# Editing a nanobody against a VapC toxin

The target is a type II toxin-antitoxin system VapC family toxin from Ferrovibrio sp.

Target sequence: MIVLDTDLSATLMQPDLDTPVWRWLLLQTESELHTTCITVAEMLHGALLLPAGARRERMLAALAGCFGEGFGGRVLPFDAAAAVEYADIIVWRRHIEWPIRSRDAQIAAIARVHGATLATRYAADYGECGIRVINPWELM

Starting nanobody, numbered sequentially along the chain: EVQLVESGGGLVQTGDSLRLSCAASGSSRIIFADAWFRQAPGKQRELVARVNFMGDTDYADFAKVRFTISRDTAKQTVYLQMSSLRPEDTAVYYCAVYVFMRLYWGQGTQVTVSS

Predicted complex (target, then binder):
């Protein structure tokens, strides 16, 4: 079970066979790849900041296809169990004088609830979160 | 479940123009990108041009000036307009379509450019 961060989730919508990270994505089993409601919120927010017009509508349609038809039930919620793990992550990271951004901690908490591996370009930012982290950009 | 039918290939002379077409059918999922690839004898398949769901295009260096990719969404058809053709453009040209984590290929169409 792999949870994608926002940047890696966005990569699924911009295919480029010449990049190693995109080839890595194609090698994964689709049912193992998950995203989060945190990523959905971030990507929808970015799309809604686009000027009204054809490009904005194409982005919104693509996001609906990606999260609905693509991920479907593999969009993980930030629920009560994740909230407990989030609080632990935030407090621990502050205790060791290495504060983590709220949204990053939310994604890490969701991954931690499911015992999932987090895939991210920013693997160094997720130290001491109690999760396995991989960087597909460095695996290639 | 996506079926791709390429057309428009053939034998032409150096300097000629040619338009390739690729008609897609059978998918209910959104198409994130359409692309043309080519494979010359004894060489690996290489990207020629790509257009994403936003309409943004990307070209291989050899294609940037001479080739144009376009899409007619209403017809579910992607085109490759090739101009100033050279013998080194001789290859089988393949249409490709990316639908969430699936890459579909056409059977290919032969383009032969004579001196």
């Amino acid at each position: 079970m792999i949870v994608l961060d926002t940047d890696l989730s966005a990569t699924l919508m911009q295919p480029d066979l010449d990049t190693p990270v995109w080839r890595w994505l194609l090698l994964q089993t689709e049912s193992e790849l998950h995203t989060t409601c945190i990523t959905v919120a971030e990507m929808l927010h970015g799309a809604l900041l686009l000027p009204a017009g054809a490009r904005r509508e194409r982005m919104l349609a693509a996001l609906a296809g990606c999260f609905g038809e693509g991920f479907g039930g593999r969009v993980l919620p930030f629920d009560a169990a994740a909230a407990v793990e989030y609080a632990d992550i935030i407090v621990w990271r502050r205790h060791i004088e290495w504060p983590i951004r709220s949204r990053d901690a939310q994604i890490a908490a969701i991954a931690r609830v499911h015992g999932a591996t987090l895939a991210t370009r920013y693997a160094a930012d997720y130290g001491e979160c109690g999760i396995r982290v991989i960087n597909p950009w460095e695996l290639m | 479940e996506v079926q791709l039918v390429e057309s428009g290939g053939g034998l032409v002379q150096t300097g000629d123009s040619l338009r390739l077409s690729c008609a897609a059918s059978g998918s209910s999922r959104i198409i994130f990108a359409d692309a043309w690839f080519r494979q010359a004898p004894g060489k690996q398949r290489e990207l020629v041009a790509r257009v994403n769901f936003m309409g943004d295009t990307d070209y291989a260096d050899f294609a940037k000036v001479r080739f144009t990719i376009s899409r007619d969404t209403a017809k579910q058809t992607v085109y490759l307009q090739m101009s100033s053709l050279r013998p080194e453009d001789t290859a089988v040209y393949y249409c490709a379509v990316y639908v969430f984590m699936r890459l579909y290929w056409g059977q290919g169409t032969q383009v032969t450019v004579s001196s």

All structures and outcomes here come from computed predictions of the interface, not from measurements.

## The helical face and its rim

Problem 1. With the starting design as the reference, what does I30K in the binder's CDR1 do?

Solution. Predicted binding is about the same. Isoleucine lies against the target's helical A61 and G65, while lysine rests on A62 and makes a backbone hydrogen bond to E69. The exchange appears even, and I30 stays.

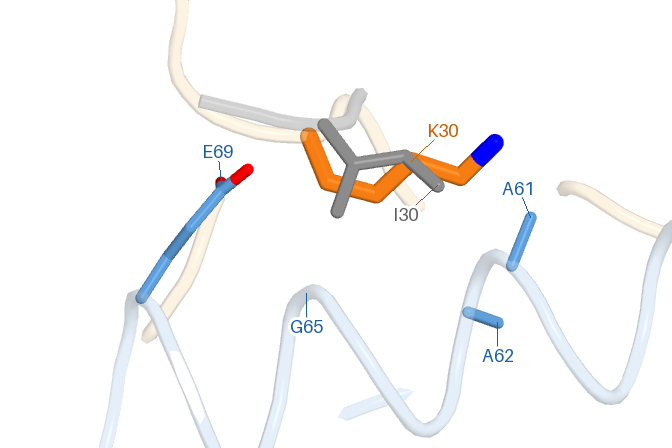
I30K near target A61, A62, G65 and E69, with the old side chain gray, the new one orange and target residues blue. Only one of the repeated predictions is pictured each time, with dashes for its possible hydrogen bonds; the text follows the consensus of the predictions, so the two can differ.

Problem 2. How does F53M in CDR2 fare?

Solution. It scores below the reference. The phenylalanine nestles among target M13, R58, M59 and A62, whereas methionine reaches only A61 and A62. Although still hydrophobic, a thin, flexible chain probably fills this site less well than a broad ring.

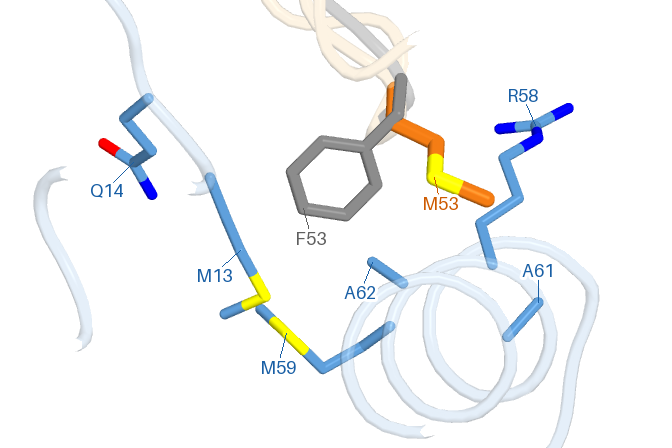
F53M with target M13, R58, M59, A61 and A62.

Problem 3. What follows from R102N in CDR3?

Solution. The prediction hardly moves. Arginine only grazes target E30, and asparagine only grazes L26 and E30, so little seems at stake. Elsewhere, binder F32 gains contact with target P15, and binder Y98 loses its hydrogen bond to the target's L12 backbone. R102 stays.

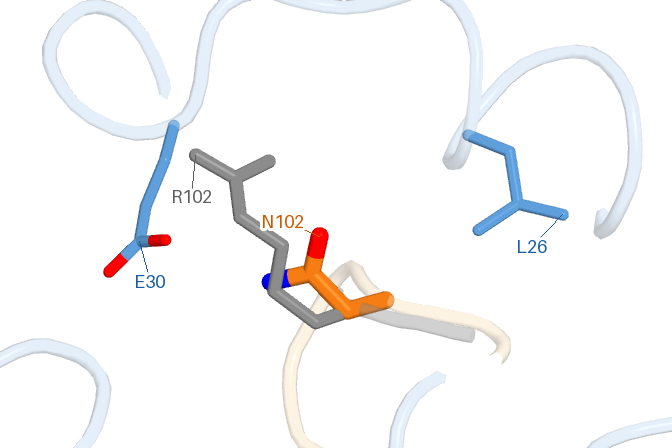
R102N beside target L26 and E30.

Problem 4. Does S28T in CDR1 change anything?

Solution. This trial scores level with the reference. Serine and threonine both just brush target E69, so the added methyl group apparently has little to rest against. The edit is not kept.

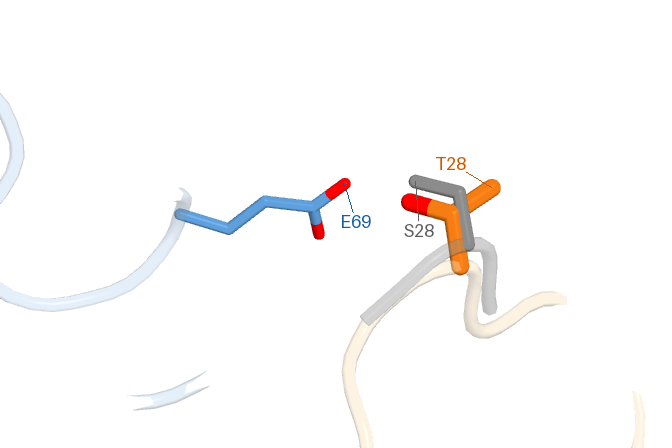
S28T beside target E69.

## CDR2 and CDR3 against the helices

Problem 5. What is the effect of D56Y in CDR2?

Solution. Predicted binding is much weaker. The aspartate forms a salt bridge with R55 on a target helix, which neutral tyrosine cannot do. The model gives no reliable placement for this variant, so the contacts cannot separate lost charge from added bulk.

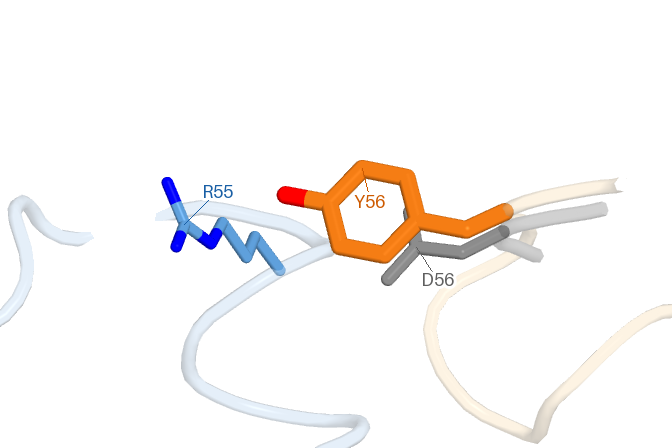
D56Y with target R55.

Problem 6. How does F53N in CDR2 compare with the reference?

Solution. It brings a large predicted loss. Where the ring sits snugly against target M13, R58, M59 and A62, asparagine merely skims M13, R58 and A62. Small and polar, it fares worse than methionine, suggesting that both size and hydrophobicity matter here.

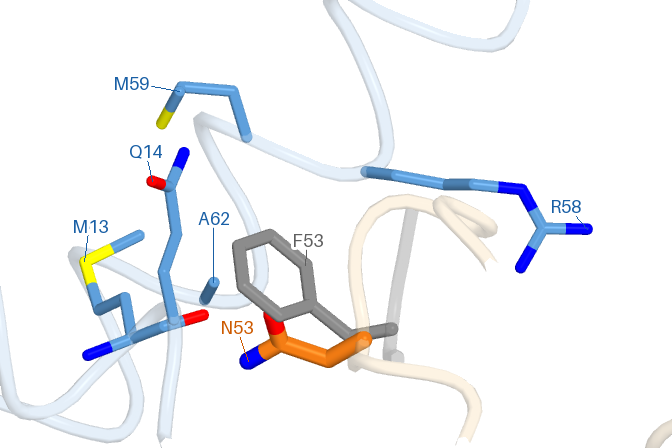
F53N with target M13, R58, M59 and A62.

Problem 7. What happens with F100T in CDR3?

Solution. The design is less likely to bind, by the model. Phenylalanine spans target L12, E30, C66, G70 and F71, but threonine keeps only G70. Binder M101 picks up G70 and F71, and binder R102 forms a salt bridge with target E30, yet these apparently cannot replace the ring.

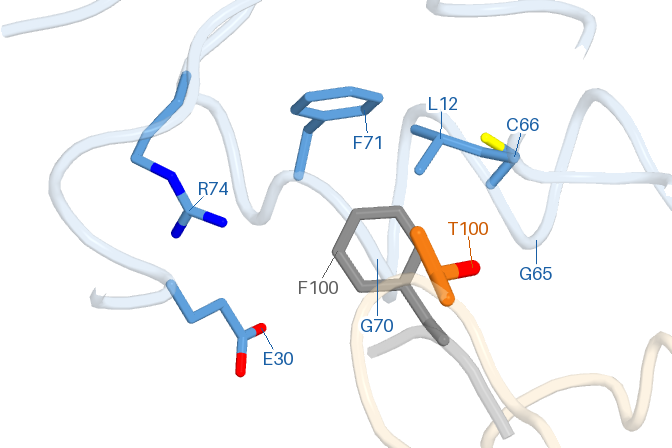
F100T with target L12, E30, C66, G70 and F71.

Problem 8. What does G55L in CDR2 do?

Solution. Predicted binding is stronger. Glycine has no lasting contact with the target, while leucine lies against target R58, whose long side chain offers a nonpolar stretch. The added packing seems to outweigh the loss of binder M54's backbone hydrogen bond to that arginine. G55L joins the reference.

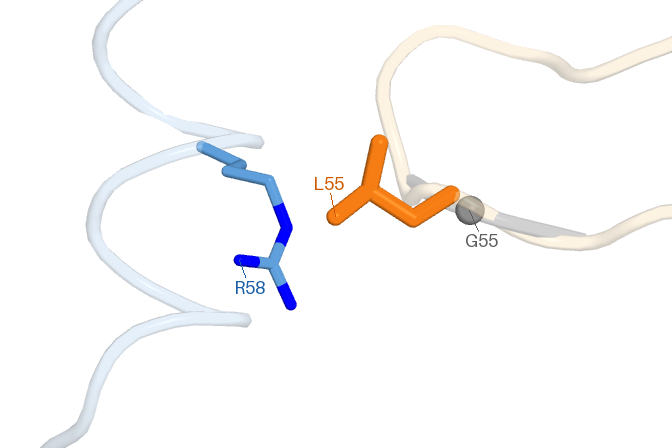
G55L beside target R58.

Problem 9. How does F100K in CDR3 fare?

Solution. It scores far below the reference. Lysine gives up the ring's contacts with target L12, E30, C66, G70 and F71 and lies against E69 instead. Binder R29 also moves its salt bridge from target E30 to E69. A charge probably suits this largely nonpolar site poorly, despite the glutamates around it.

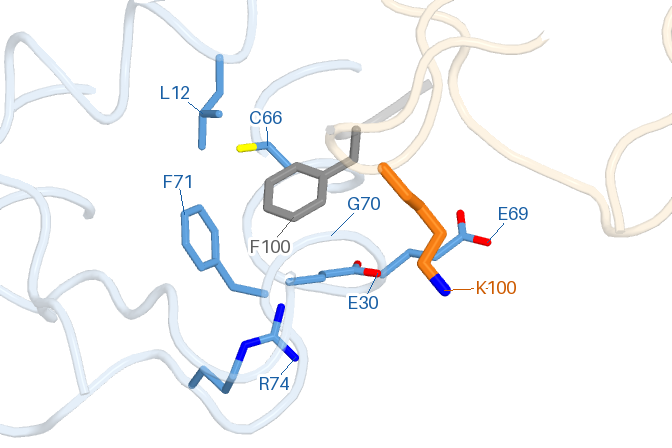
F100K with target L12, E30, C66, E69, G70 and F71.

## Charged side chains at the interface

Problem 10. What comes of R50I in CDR2?

Solution. There is no clear predicted change. In this reference the arginine makes only glancing contact with target D16, and isoleucine settles against L17 in the same loop. Binder F53 gains target Q14, but binder A33, Y98 and L103 lose target P15, W22 and L17, respectively. These shifts may cancel, and R50 stays.

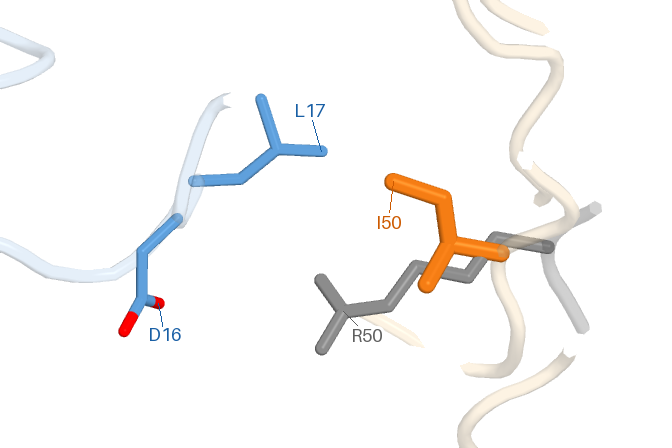
R50I beside target D16 and L17.

Problem 11. What is the effect of D56N in CDR2?

Solution. The design is far less likely to bind, by the model. The salt bridge with target R55 dwindles to a faint touch. Asparagine is nearly the same size as aspartate, so this trial points to the negative charge, whose loss could also explain the tyrosine result.

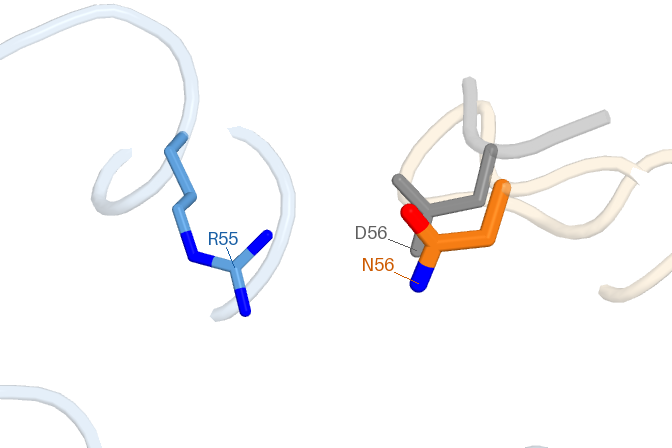
D56N with target R55.

Problem 12. And R29Q in CDR1?

Solution. Predicted binding holds steady. Arginine's salt bridge with target E30 gives way to a hydrogen bond from glutamine to the target's E69 backbone. A neutral polar contact seems to serve equally well here, and the reference keeps R29.

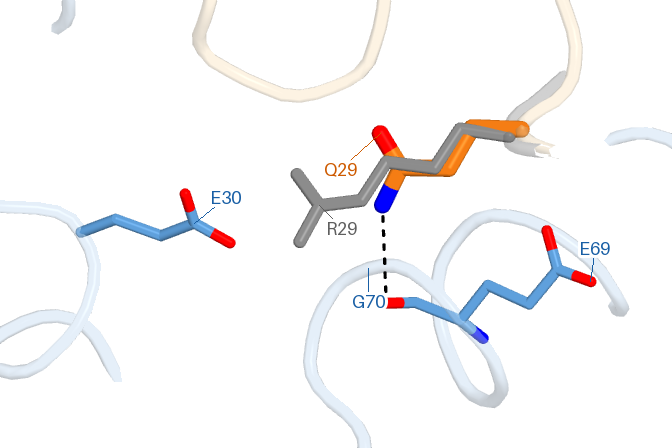
R29Q with target E30, E69 and G70.

Problem 13. How does R102S in CDR3 compare?

Solution. It scores about even with the reference. Here the arginine has a salt bridge with target E30, while serine makes no consistent contact. Together with R102N, this suggests that the pairing adds little, perhaps because water competes for it. R102 again stays.

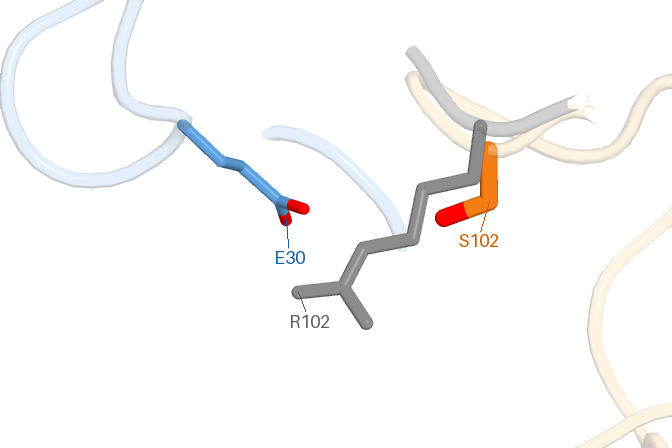
R102S beside target E30.

## CDR3 near the target's L12 and L33

Problem 14. What does M101N in CDR3 do?

Solution. The result is a predicted gain. Methionine leans on target Q28, E30 and L33. Asparagine keeps L33 and hydrogen-bonds to the backbone of target L25 and Q28, plausibly satisfying polar groups that methionine cannot.

Other contacts shift too, so those bonds may not be the whole explanation. Binder F32 trades target A62 for L12 and P15, and binder R50 settles against target D16. Binder Y98 loses its hydrogen bond to target L12, and binder F100 loses target C66. M101N joins G55L in the reference.

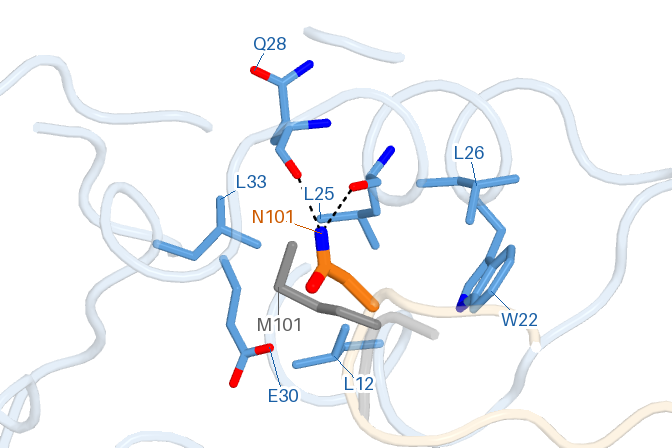
M101N with target L25, Q28, E30 and L33.

Problem 15. What follows from F100I in CDR3?

Solution. Predicted binding is weaker. Isoleucine retains the ring's contacts with target L12, G70 and F71 but loses E30. Binder N101 gains packing with target L25 and E30, while binder F32 and R50 lose theirs with target L12 and D16, respectively. Considering threonine and lysine as well, the site seems to want a large, flat ring beyond simple hydrophobicity.

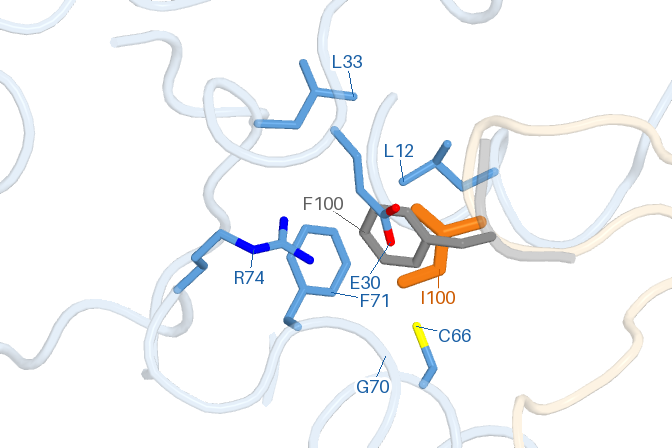
F100I with target L12, E30, G70 and F71.

## The P15 loop and neighbouring helices

Problem 16. How does R50Y in CDR2 fare?

Solution. It scores above the reference. Arginine's packing and salt bridge with target D16 are replaced by tyrosine's contact with L17. Binder L47, in the framework, also meets target L17, and binder F53 gains target Q14 and R58. Meanwhile binder F32 and A33 lose target P15, and binder F37 loses target L17.

Isoleucine also reached L17 without a predicted gain, though in an earlier reference, so that contact alone is not a sufficient explanation. The broader ring may seat the loop better. R50Y joins the reference.

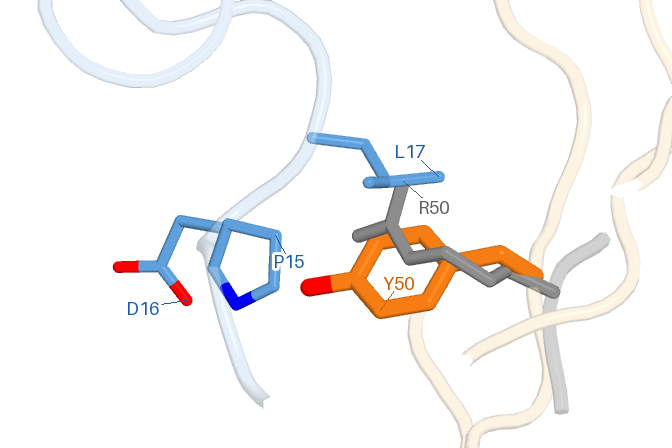
R50Y with target P15, D16 and L17.

Problem 17. What is the effect of I30V in CDR1?

Solution. The design is about as likely to bind, by the model. Valine preserves isoleucine's contacts with target A62 and G65 and its backbone hydrogen bond to E69, while binder L47 gains target D18. As with lysine, the exact side chain seems to matter little. I30 stays.

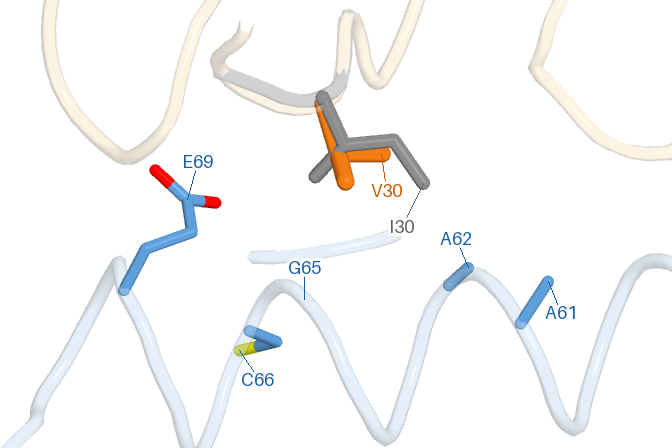
I30V with target A62, G65 and E69.

Problem 18. What happens with Y98F in CDR3?

Solution. This is a predicted loss. Tyrosine hydrogen-bonds to the target's L12 backbone and lies against P15, W22 and L26. Phenylalanine, lacking the hydroxyl, loses that bond and exchanges L26 for L17.

Binder F32 and A33 regain target P15, and binder Y50 hydrogen-bonds to its backbone. However, binder L47 and Y50 lose target L17, and binder R29 loses a salt bridge with target E69. The hydroxyl may help position the ring, but its bond also disappeared in trials 3 and 14 without a predicted loss, so the wider rearrangement may matter too. Y98 stays.

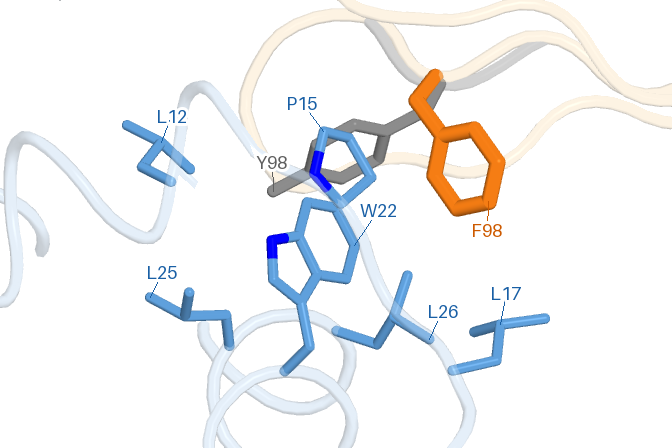
Y98F with target L12, P15, L17, W22 and L26.

## What this target wants

The best design carries G55L, M101N and R50Y. It scores far above the starting nanobody, and its interface is predicted with confidence.

Final sequence: EVQLVESGGGLVQTGDSLRLSCAASGSSRIIFADAWFRQAPGKQRELVAYVNFMLDTDYADFAKVRFTISRDTAKQTVYLQMSSLRPEDTAVYYCAVYVFNRLYWGQGTQVTVSS

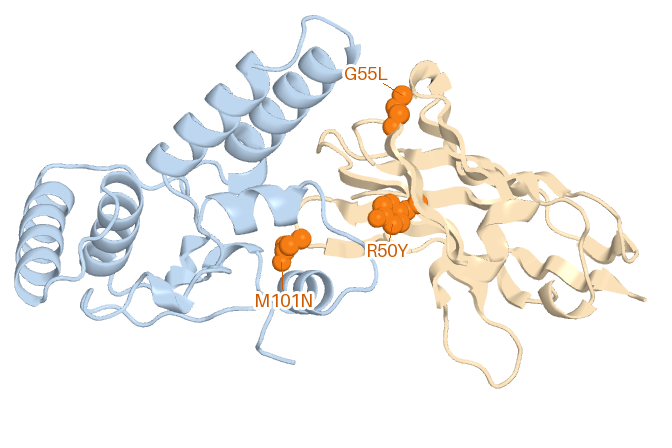
The whole final complex, with the target pale blue, the binder pale orange and side chains that differ from the start as orange spheres.

The predictions favor aromatic anchors on the binder: F53 against target M13, R58, M59 and A62, F100 against target L12, G70 and F71, and Y98, with its hydroxyl, beside target L12, P15 and W22. They also strongly favor the negative charge of binder D56 opposite target R55.

Around these anchors, the model prefers leucine at binder position 55 to cover target R58, asparagine at 101 to hydrogen-bond with the target backbone at L25 and Q28, and tyrosine at 50 against target L17. Binder positions 28, 29, 30 and 102 tolerate the substitutions tried, and the salt bridges to target E30 appear dispensable individually.

The edits to avoid, by these predictions, are those that neutralize binder D56, strip the hydroxyl from Y98, or replace the rings at 53 and 100, above all with a small polar side chain at 53 or a positive charge at 100.